# Reading a helical interface: a minibinder against MazZ

## The starting design

The starting design is a 79-residue minibinder that lays two helices and their connecting loop against a helical stretch of its target, a bacterial dATP/dGTP diphosphohydrolase MazZ domain-containing protein.

Target: MIDAAHLAHQREFSLKTFGPGARTAGVIDHIEKELIEIADDPADITEWADLVILAFDGALRAGHEPQGIIDAIKAKQARNETRTWPDWRTQDPNKAIEHVRDADSVEGVAS

Starting binder: SIRAIAAEVRFHRDSVRSFRRKLREYQARGGTDAAINLIRYLIEMHKTRLVNSRARLTRALRRAGASDQQIADALRALS

Predicted complex (target, then binder):
């Protein structure tokens, strides 16, 4: 289970192995390199796992507590589930699909 | 601070160099179009940020009283 204890252990390993500090620019540099690996071999689950690990490292190093990170992910998922999303069949599959904003929606105004 | 802005300049300069090397590597080994296009995007993004951070460094040095020659020398050292 990826839980608060797992993230606390990851934080300990990361500080010992890669040194102290927020290291935000360095974490972002690693993420940029990892995105290239994913784009080159998206079928390799280990490349996707590396991205997840890096995102956790960045948040932990920014001072977020392990349980707080888990709670934020759950809250963001729940928030996204309440948003209105355009019909994916009308969207470019190679571009990010963004949720409909109330100011831009005629149906949102009628509600 | 001047020191923080200079570090930002070095970071973007080094990123451009690193991704240019990576682009050559992926082109040579036949990397996917998706990977190559992403590397090109990252190069351009870091180039834009490099230009912006150099301009910010120039302005900070002028506010601190640096001469035009001192600014040119500082920017050359970060090239």
């Amino acid at each position: 289970m990826i839980d608060a204890a797992h993230l606390a252990h990851q934080r300990e390993f990361s500080l010992k192995t890669f040194g102290p500090g927020a290291r935000t620019a360095g974490v972002i540099d690693h993420i940029e390199k990892e995105l290239i690996e994913i784009a080159d071999d998206p079928a390799d689950i280990t490349e996707w796992a590396d991205l997840v690990i890096l995102a956790f490292d960045g948040a932990l190093r920014a001072g977020h507590e392990p349980q707080g990170i888990i709670d934020a992910i759950k809250a963001k998922q729940a928030r996204n589930e309440t948003r209105t999303w355009p019909d994916w069949r009308t969207q470019d599959p190679n571009k990010a699909i963004e949720h409909v904003r109330d100011a831009d929606s005629v149906e949102g105004v009628a509600s | 601070s001047i020191r923080a802005i200079a570090a930002e300049v070095r970071f973007h300069r080094d990123s451009v160099r690193s991704f240019r090397r990576k682009l050559r590597e992926y082109q040579a080994r036949g990397g996917t179009d998706a990977a190559i296009n992403l590397i090109r995007y990252l190069i351009e993004m870091h180039k834009t940020r490099l230009v912006n951070s150099r301009a910010r460094l120039t302005r900070a040095l002028r506010r601190a009283g640096a001469s035009d020659q001192q600014i040119a020398d500082a920017l050359r050292a970060l090239s």

All structures and binding outcomes here are computed estimates, and none has been measured.

The binder's F19, K22, Y26, L38, I39 and L42 surround the target's I36. At one end of the site, binder F11 rests on target A25 and D29, and binder H46 hydrogen-bonds to target E32. At the other, binder Y26 hydrogen-bonds to target E37, while binder R29, T32 and A35 gather around target D40.

Every swap is made in the binder. Each design is built from and compared with the best so far, called the template.

## R29K and L38A

With R29K and L38A, the design is a poorer predicted binder. In the template, R29 forms a salt bridge with the target's D40, and L38 lies against its L35 and I36. Lysine keeps the charge, but alanine gives up most of leucine's nonpolar surface, a plausible cost. The variant cannot be placed reliably, so its contacts are unknown.

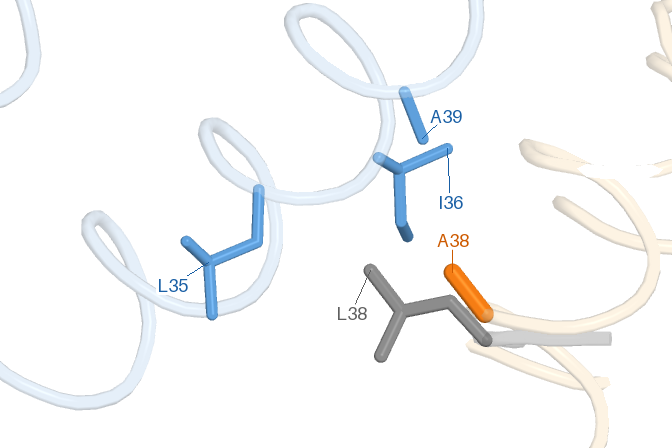
L38A near target L35, I36 and A39, with the old side chain gray, the new one orange and target residues blue. Only one of the repeated predictions is pictured each time, with dashes for its possible hydrogen bonds; some don't hold up in repeat predictions, and the text doesn't count them.

## F19V and M45I

The predicted effect of F19V with M45I is negative. F19 covers the target's K33 and I36, whereas M45 only grazes its E32. The new binding geometry is uncertain, but valine may be too short to replace the ring, and both new residues are β-branched, which suits a helix less well.

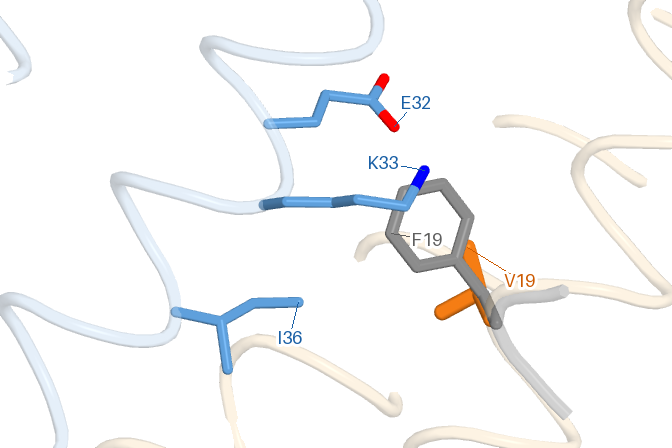
F19V beside target E32, K33 and I36.

## L38F, L42R and M45Y

Combining L38F, L42R and M45Y puts the design far behind in the prediction. Both leucines touch the target's I36, with L38 also reaching L35 and L42 reaching E32. Added bulk and a charge beside this nonpolar patch could be hard to accommodate, though there is no dependable pose to check.

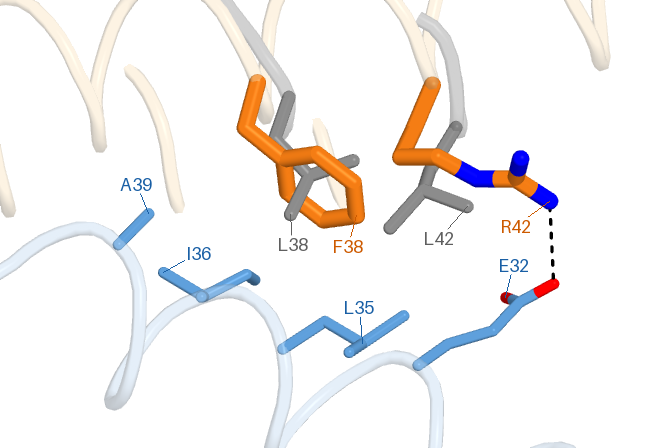
L38F and L42R with target E32, L35, I36 and A39.

## S18E and K22I

S18E with K22I gives a better predicted binder. S18 only brushes the target's K33; E18 lies against it and forms a salt bridge, at the price of approaching the target's negative D29. I22 touches K33 and I36 lightly, where K22 sat firmly on I36. Gaining a charge pair and removing a lysine near K33 may both help. This design becomes the template.

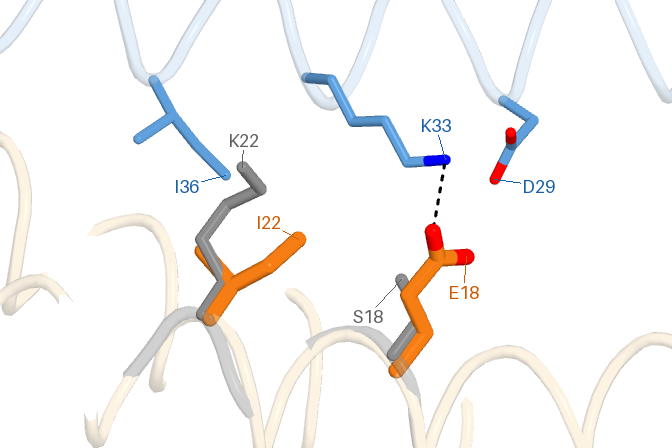
S18E and K22I near target D29, K33 and I36.

## A34Y, M45H and H46Y

A design carrying A34Y, M45H and H46Y is expected to be a much weaker binder. A34 sits against the target's A39, and H46 hydrogen-bonds to its E32, which M45 skims. Tyrosine may be too long to reproduce that bond or too bulky at position 34, but the uncertain placement leaves the cause open.

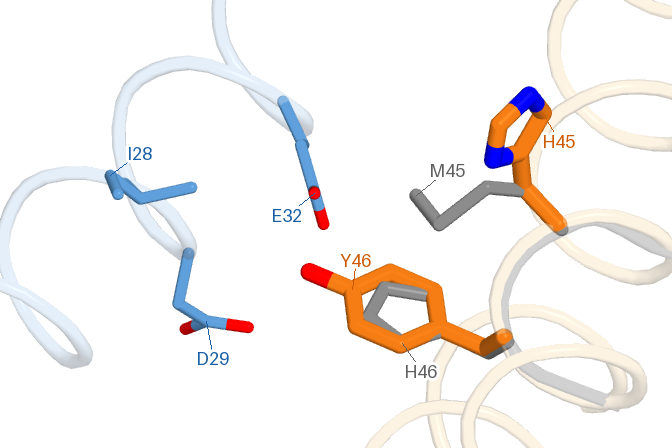
H46Y and M45H, laid onto the earlier design's pose, near target I28, D29 and E32.

## F11W and A35M

For F11W plus A35M, the predicted effect is strongly negative. In the template, F11 rests on the target's A25, and the small A35 fits against its A39 and D40. Both swaps add volume, so crowding is a reasonable guess, although no trustworthy pose emerges.

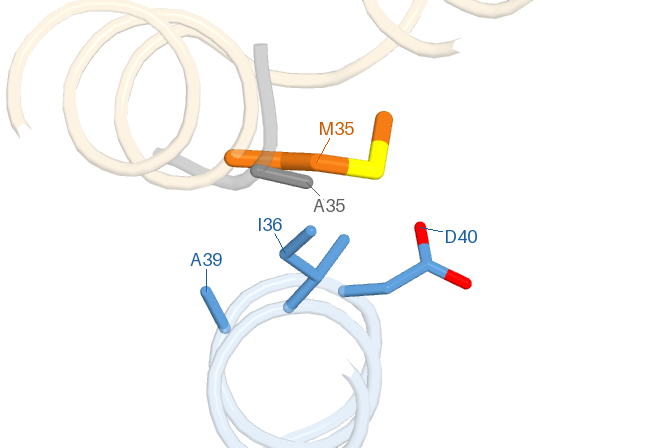
A35M beside target I36, A39 and D40.

## E18D and T32S

E18D and T32S leave predicted binding about the same. The shorter D18 keeps the salt bridge to the target's K33 but no longer lies along it. S32 keeps hydrogen bonds to the target's A39 backbone and, through its own backbone, to D40, while giving up its other contacts with D40. The retained interactions appear sufficient, and the template stays.

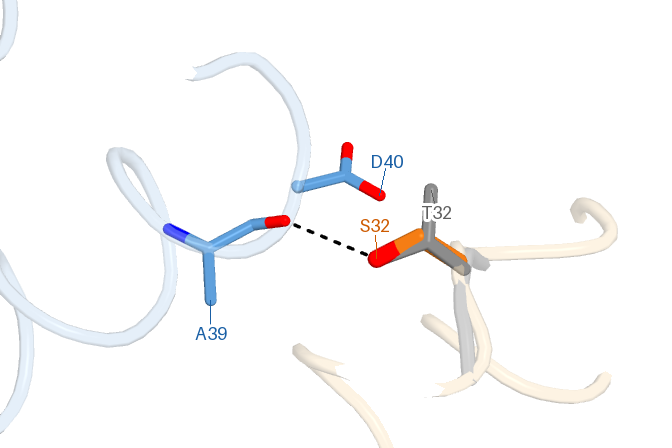
T32S with target A39 and D40.

## A34L and I39S

With A34L and I39S, the design comes out ahead in the prediction. Leucine, like alanine, contacts the target's A39, but offers more nonpolar surface. S39 largely withdraws from the target's I36, and the binder's F19 gains contact with target E32. Better coverage of A39 or a small resettling of the helices could account for the gain. Both swaps enter the template.

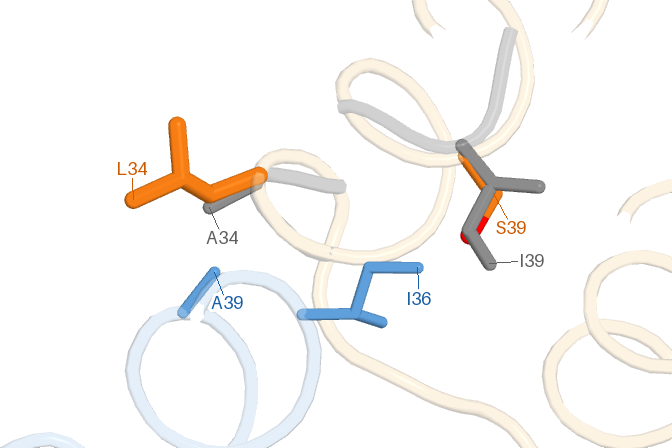
A34L and I39S near target I36 and A39.

## F11R, R21Q and N37D

The combination of F11R, R21Q and N37D is expected to be a stronger binder. R11 rests on the target's A25 just as phenylalanine does, since arginine's long stem can also supply nonpolar contact. Positions 21 and 37 have no lasting contact with the target before or after, so the contacts do not explain the gain. All three swaps carry forward into the template.

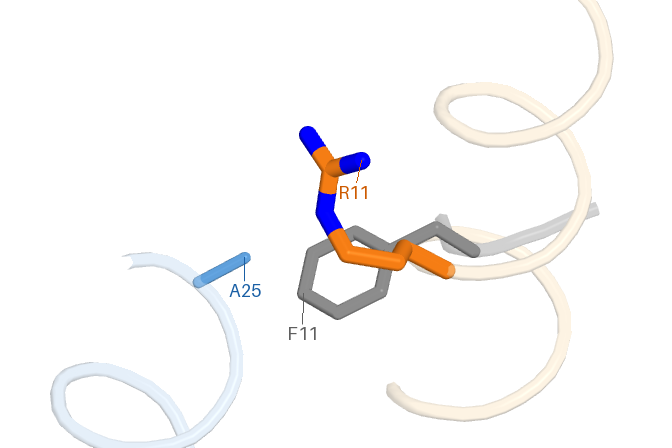
F11R beside target A25.

## I22A and V51A

I22A with V51A makes a far poorer predicted binder. In the current template, I22 sits firmly against the target's K33 and I36, and alanine reaches neither. Lost coverage is the likelier cause, although V51A, away from the interface, could affect the binder's own fold.

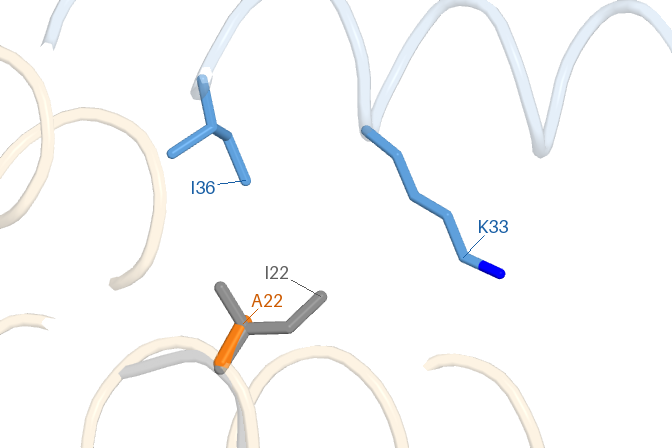
I22A near target K33 and I36.

## Y26K and A35Y

Y26K and A35Y together have a large negative predicted effect. K26 forms salt bridges with the target's E37 and D40, but gives up tyrosine's contact with I36. Y35 touches the target's A39 and no longer D40, and the binder's T32 loses its hold on both. The bulky ring may push the loop away; the new salt bridges evidently do not compensate.

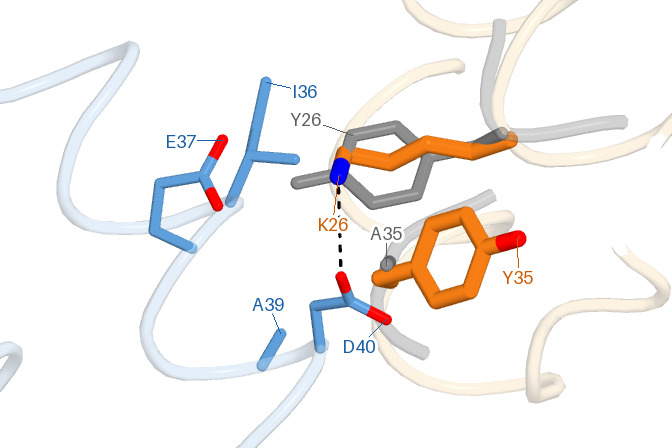
Y26K and A35Y with target I36, E37, A39 and D40.

## T32S and S39I

The prediction is essentially unchanged by T32S with S39I. S32 again preserves the loop's hydrogen bonds to the target's A39 and D40. I39 regains contact with target I36, while the binder's F19 loses target E32. Position 39 seems to accept either residue, which hints that A34L mattered more in the earlier pair. The template is kept.

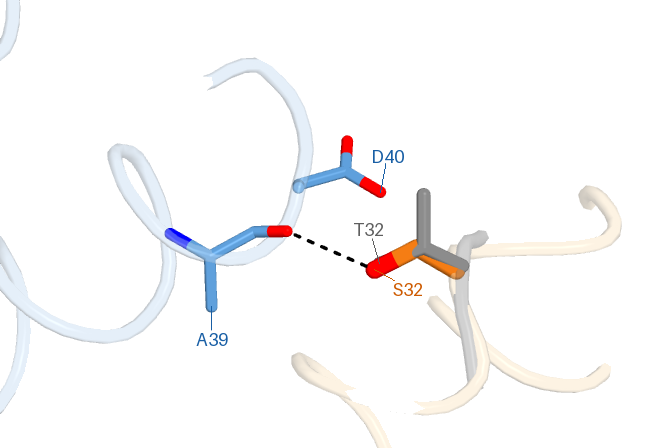
T32S next to target A39 and D40.

## E18W, L42F and M45I

A design with E18W, L42F and M45I falls well behind in the prediction. W18 lies on the target's K33 but cannot form a salt bridge. F42 keeps leucine's partners, E32 and I36, and I45 has no persistent contact. Elsewhere, binder Y26 loses its hydrogen bond to target E37, and binder R49 pairs with target E32. The lost polar interactions may outweigh that new pair.

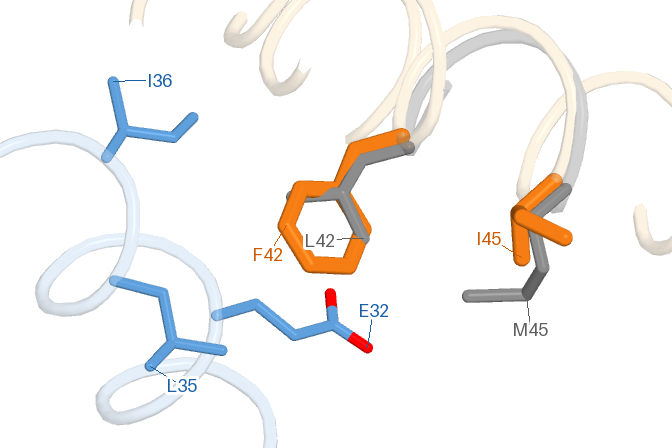
L42F and M45I near target E32, L35 and I36.

## G31H, T32Y and L34V

G31H, T32Y and L34V yield a much poorer predicted binder. H31 remains marginal to the target's D40, and V34 still touches its A39. Y32, however, loses all of threonine's stable contacts, and binder Y26 no longer bonds to target E37. Disruption of the loop is a likely explanation, perhaps compounded by losing its flexible glycine.

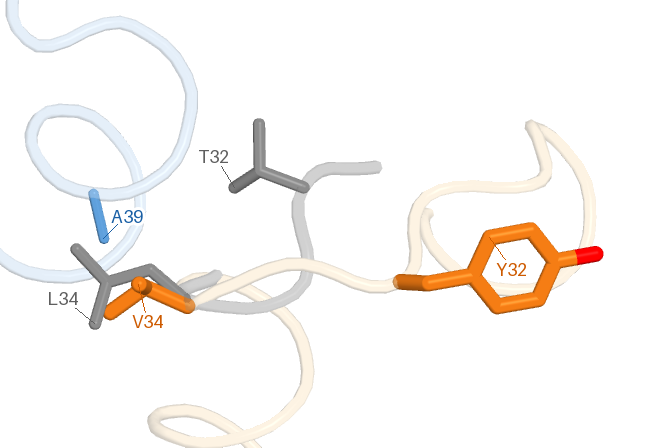
T32Y and L34V near target A39, with the old binder laid onto the new pose.

## S15E and Y26M

After S15E and Y26M, the design is expected to be a far weaker binder. S15 only skims the target's D29, and glutamate puts a like charge beside it with no new salt bridge in return. M26 keeps contact with target D40 but loses I36 and the bond to E37; binder R11 also leaves target A25. Repulsion and the missing tyrosine could both contribute.

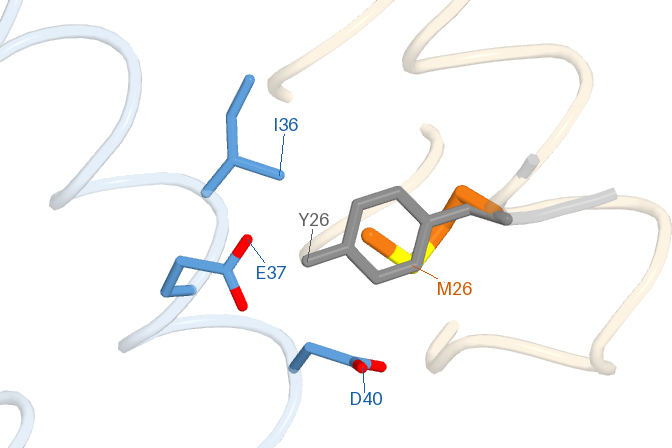
Y26M with target I36, E37 and D40.

## T32L, L38I and H46N

The predicted effect of T32L, L38I and H46N is sharply negative. Lacking a hydroxyl, L32 keeps its D40 contacts but loses the bond to the target's A39 backbone. I38 retains target I36 but not L35, and N46 lets go of target E32, as does binder F19. Binder E18 settles onto target K33 and binder R49 pairs with E32, apparently too little to offset these scattered losses.

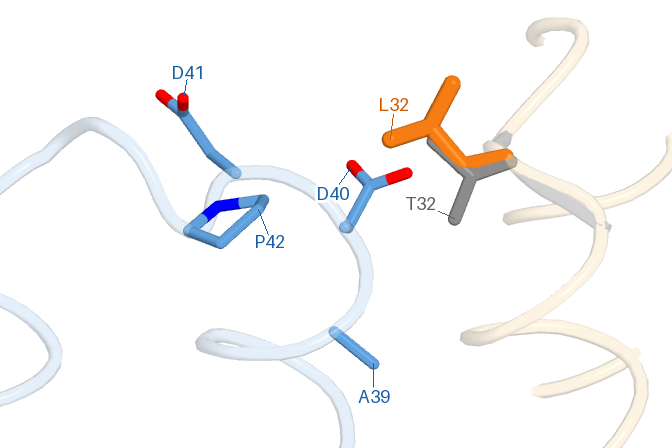
T32L near target A39, D40, D41 and P42.

## F19I and L42R

Pairing F19I with L42R leaves the design far behind in the prediction. In the template, F19 and L42 both cover the target's E32 and I36, and F19 also reaches K33. Arginine might in principle pair with E32, but the variant has no reliable pose. Disturbing both sides of I36 may simply cost too much.

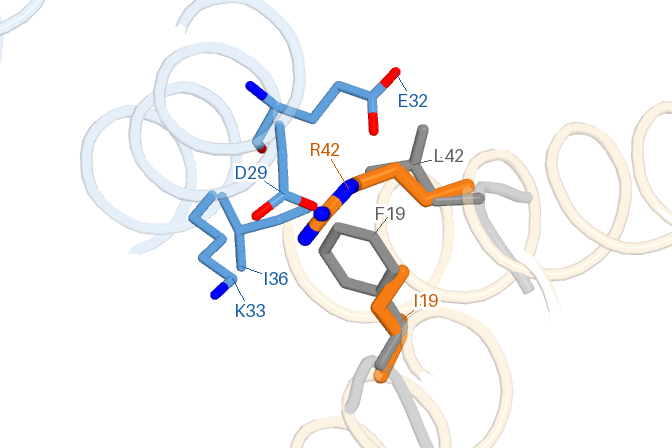
L42R and F19I with target D29, E32, K33 and I36.

## F19I and Y26G

F19I with Y26G is a much poorer predicted binder. I19 makes only glancing contact with the target's E32 and I36, and none with K33. G26 has no side chain to replace tyrosine's interactions with target I36, E37 and D40. The interface probably suffers from losing both rings, and glycine may also loosen the helix.

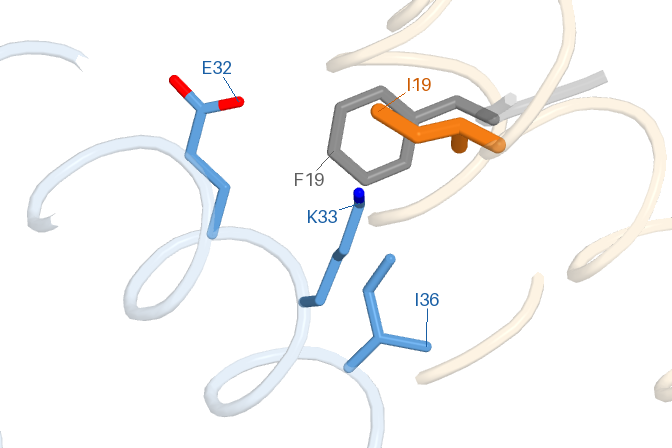
F19I beside target E32, K33 and I36.

## F19M, I22V and Y26A

With F19M, I22V and Y26A, a substantially weaker binder is expected. M19 and V22 still touch the target's I36, but both lose K33, and M19 loses E32 as well. A26 no longer engages the target. Contact with I36 alone appears insufficient without coverage of its neighbours.

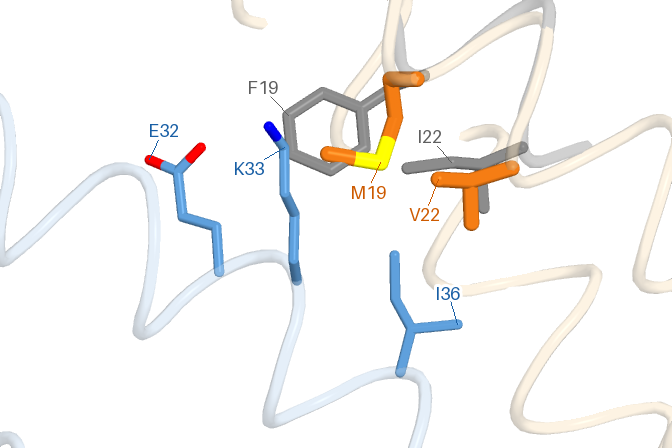
F19M and I22V near target E32, K33 and I36.

## The best design

The best design overall is the template completed by F11R, R21Q and N37D, which also carries S18E, K22I, A34L and I39S. It is a far better predicted binder than the start, and its interface is modelled with confidence.

Final binder: SIRAIAAEVRRHRDSVREFRQILREYQARGGTDLAIDLSRYLIEMHKTRLVNSRARLTRALRRAGASDQQIADALRALS

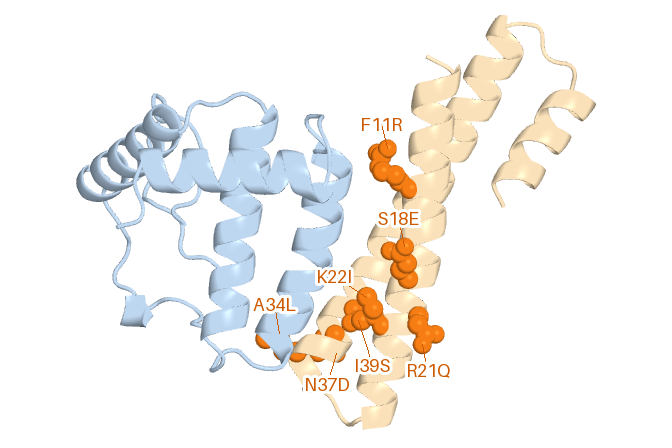
The final complex, with the target pale blue, the binder pale orange and side chains that differ from the start as orange spheres.

## What this target wants

Because swaps come in groups, preferences at single positions are inferences. The predictions favor a close-fitting nonpolar surface around the target's I36, supplied by binder F19, I22, Y26, L38 and L42. Phenylalanine at 19 and isoleucine at 22 also cover target K33, while tyrosine at 26 adds a hydrogen bond to target E37. Leucine suits 38 and 42, and position 39 tolerates serine or isoleucine.

Around this core, the predictions favor an acidic residue at binder position 18 to pair with target K33, and histidine at 46 to bond with target E32. Near the target's A39 and D40, they favor a small hydroxyl side chain at 32, leucine at 34 and alanine at 35. Arginine serves at 11, against target A25.

The changes to avoid, on these predictions, are shrinking the core side chains, replacing either ring at 19 or 26, putting arginine at 42, adding bulk at 32 or 35, and placing an unpartnered acid at 15 beside the target's D29.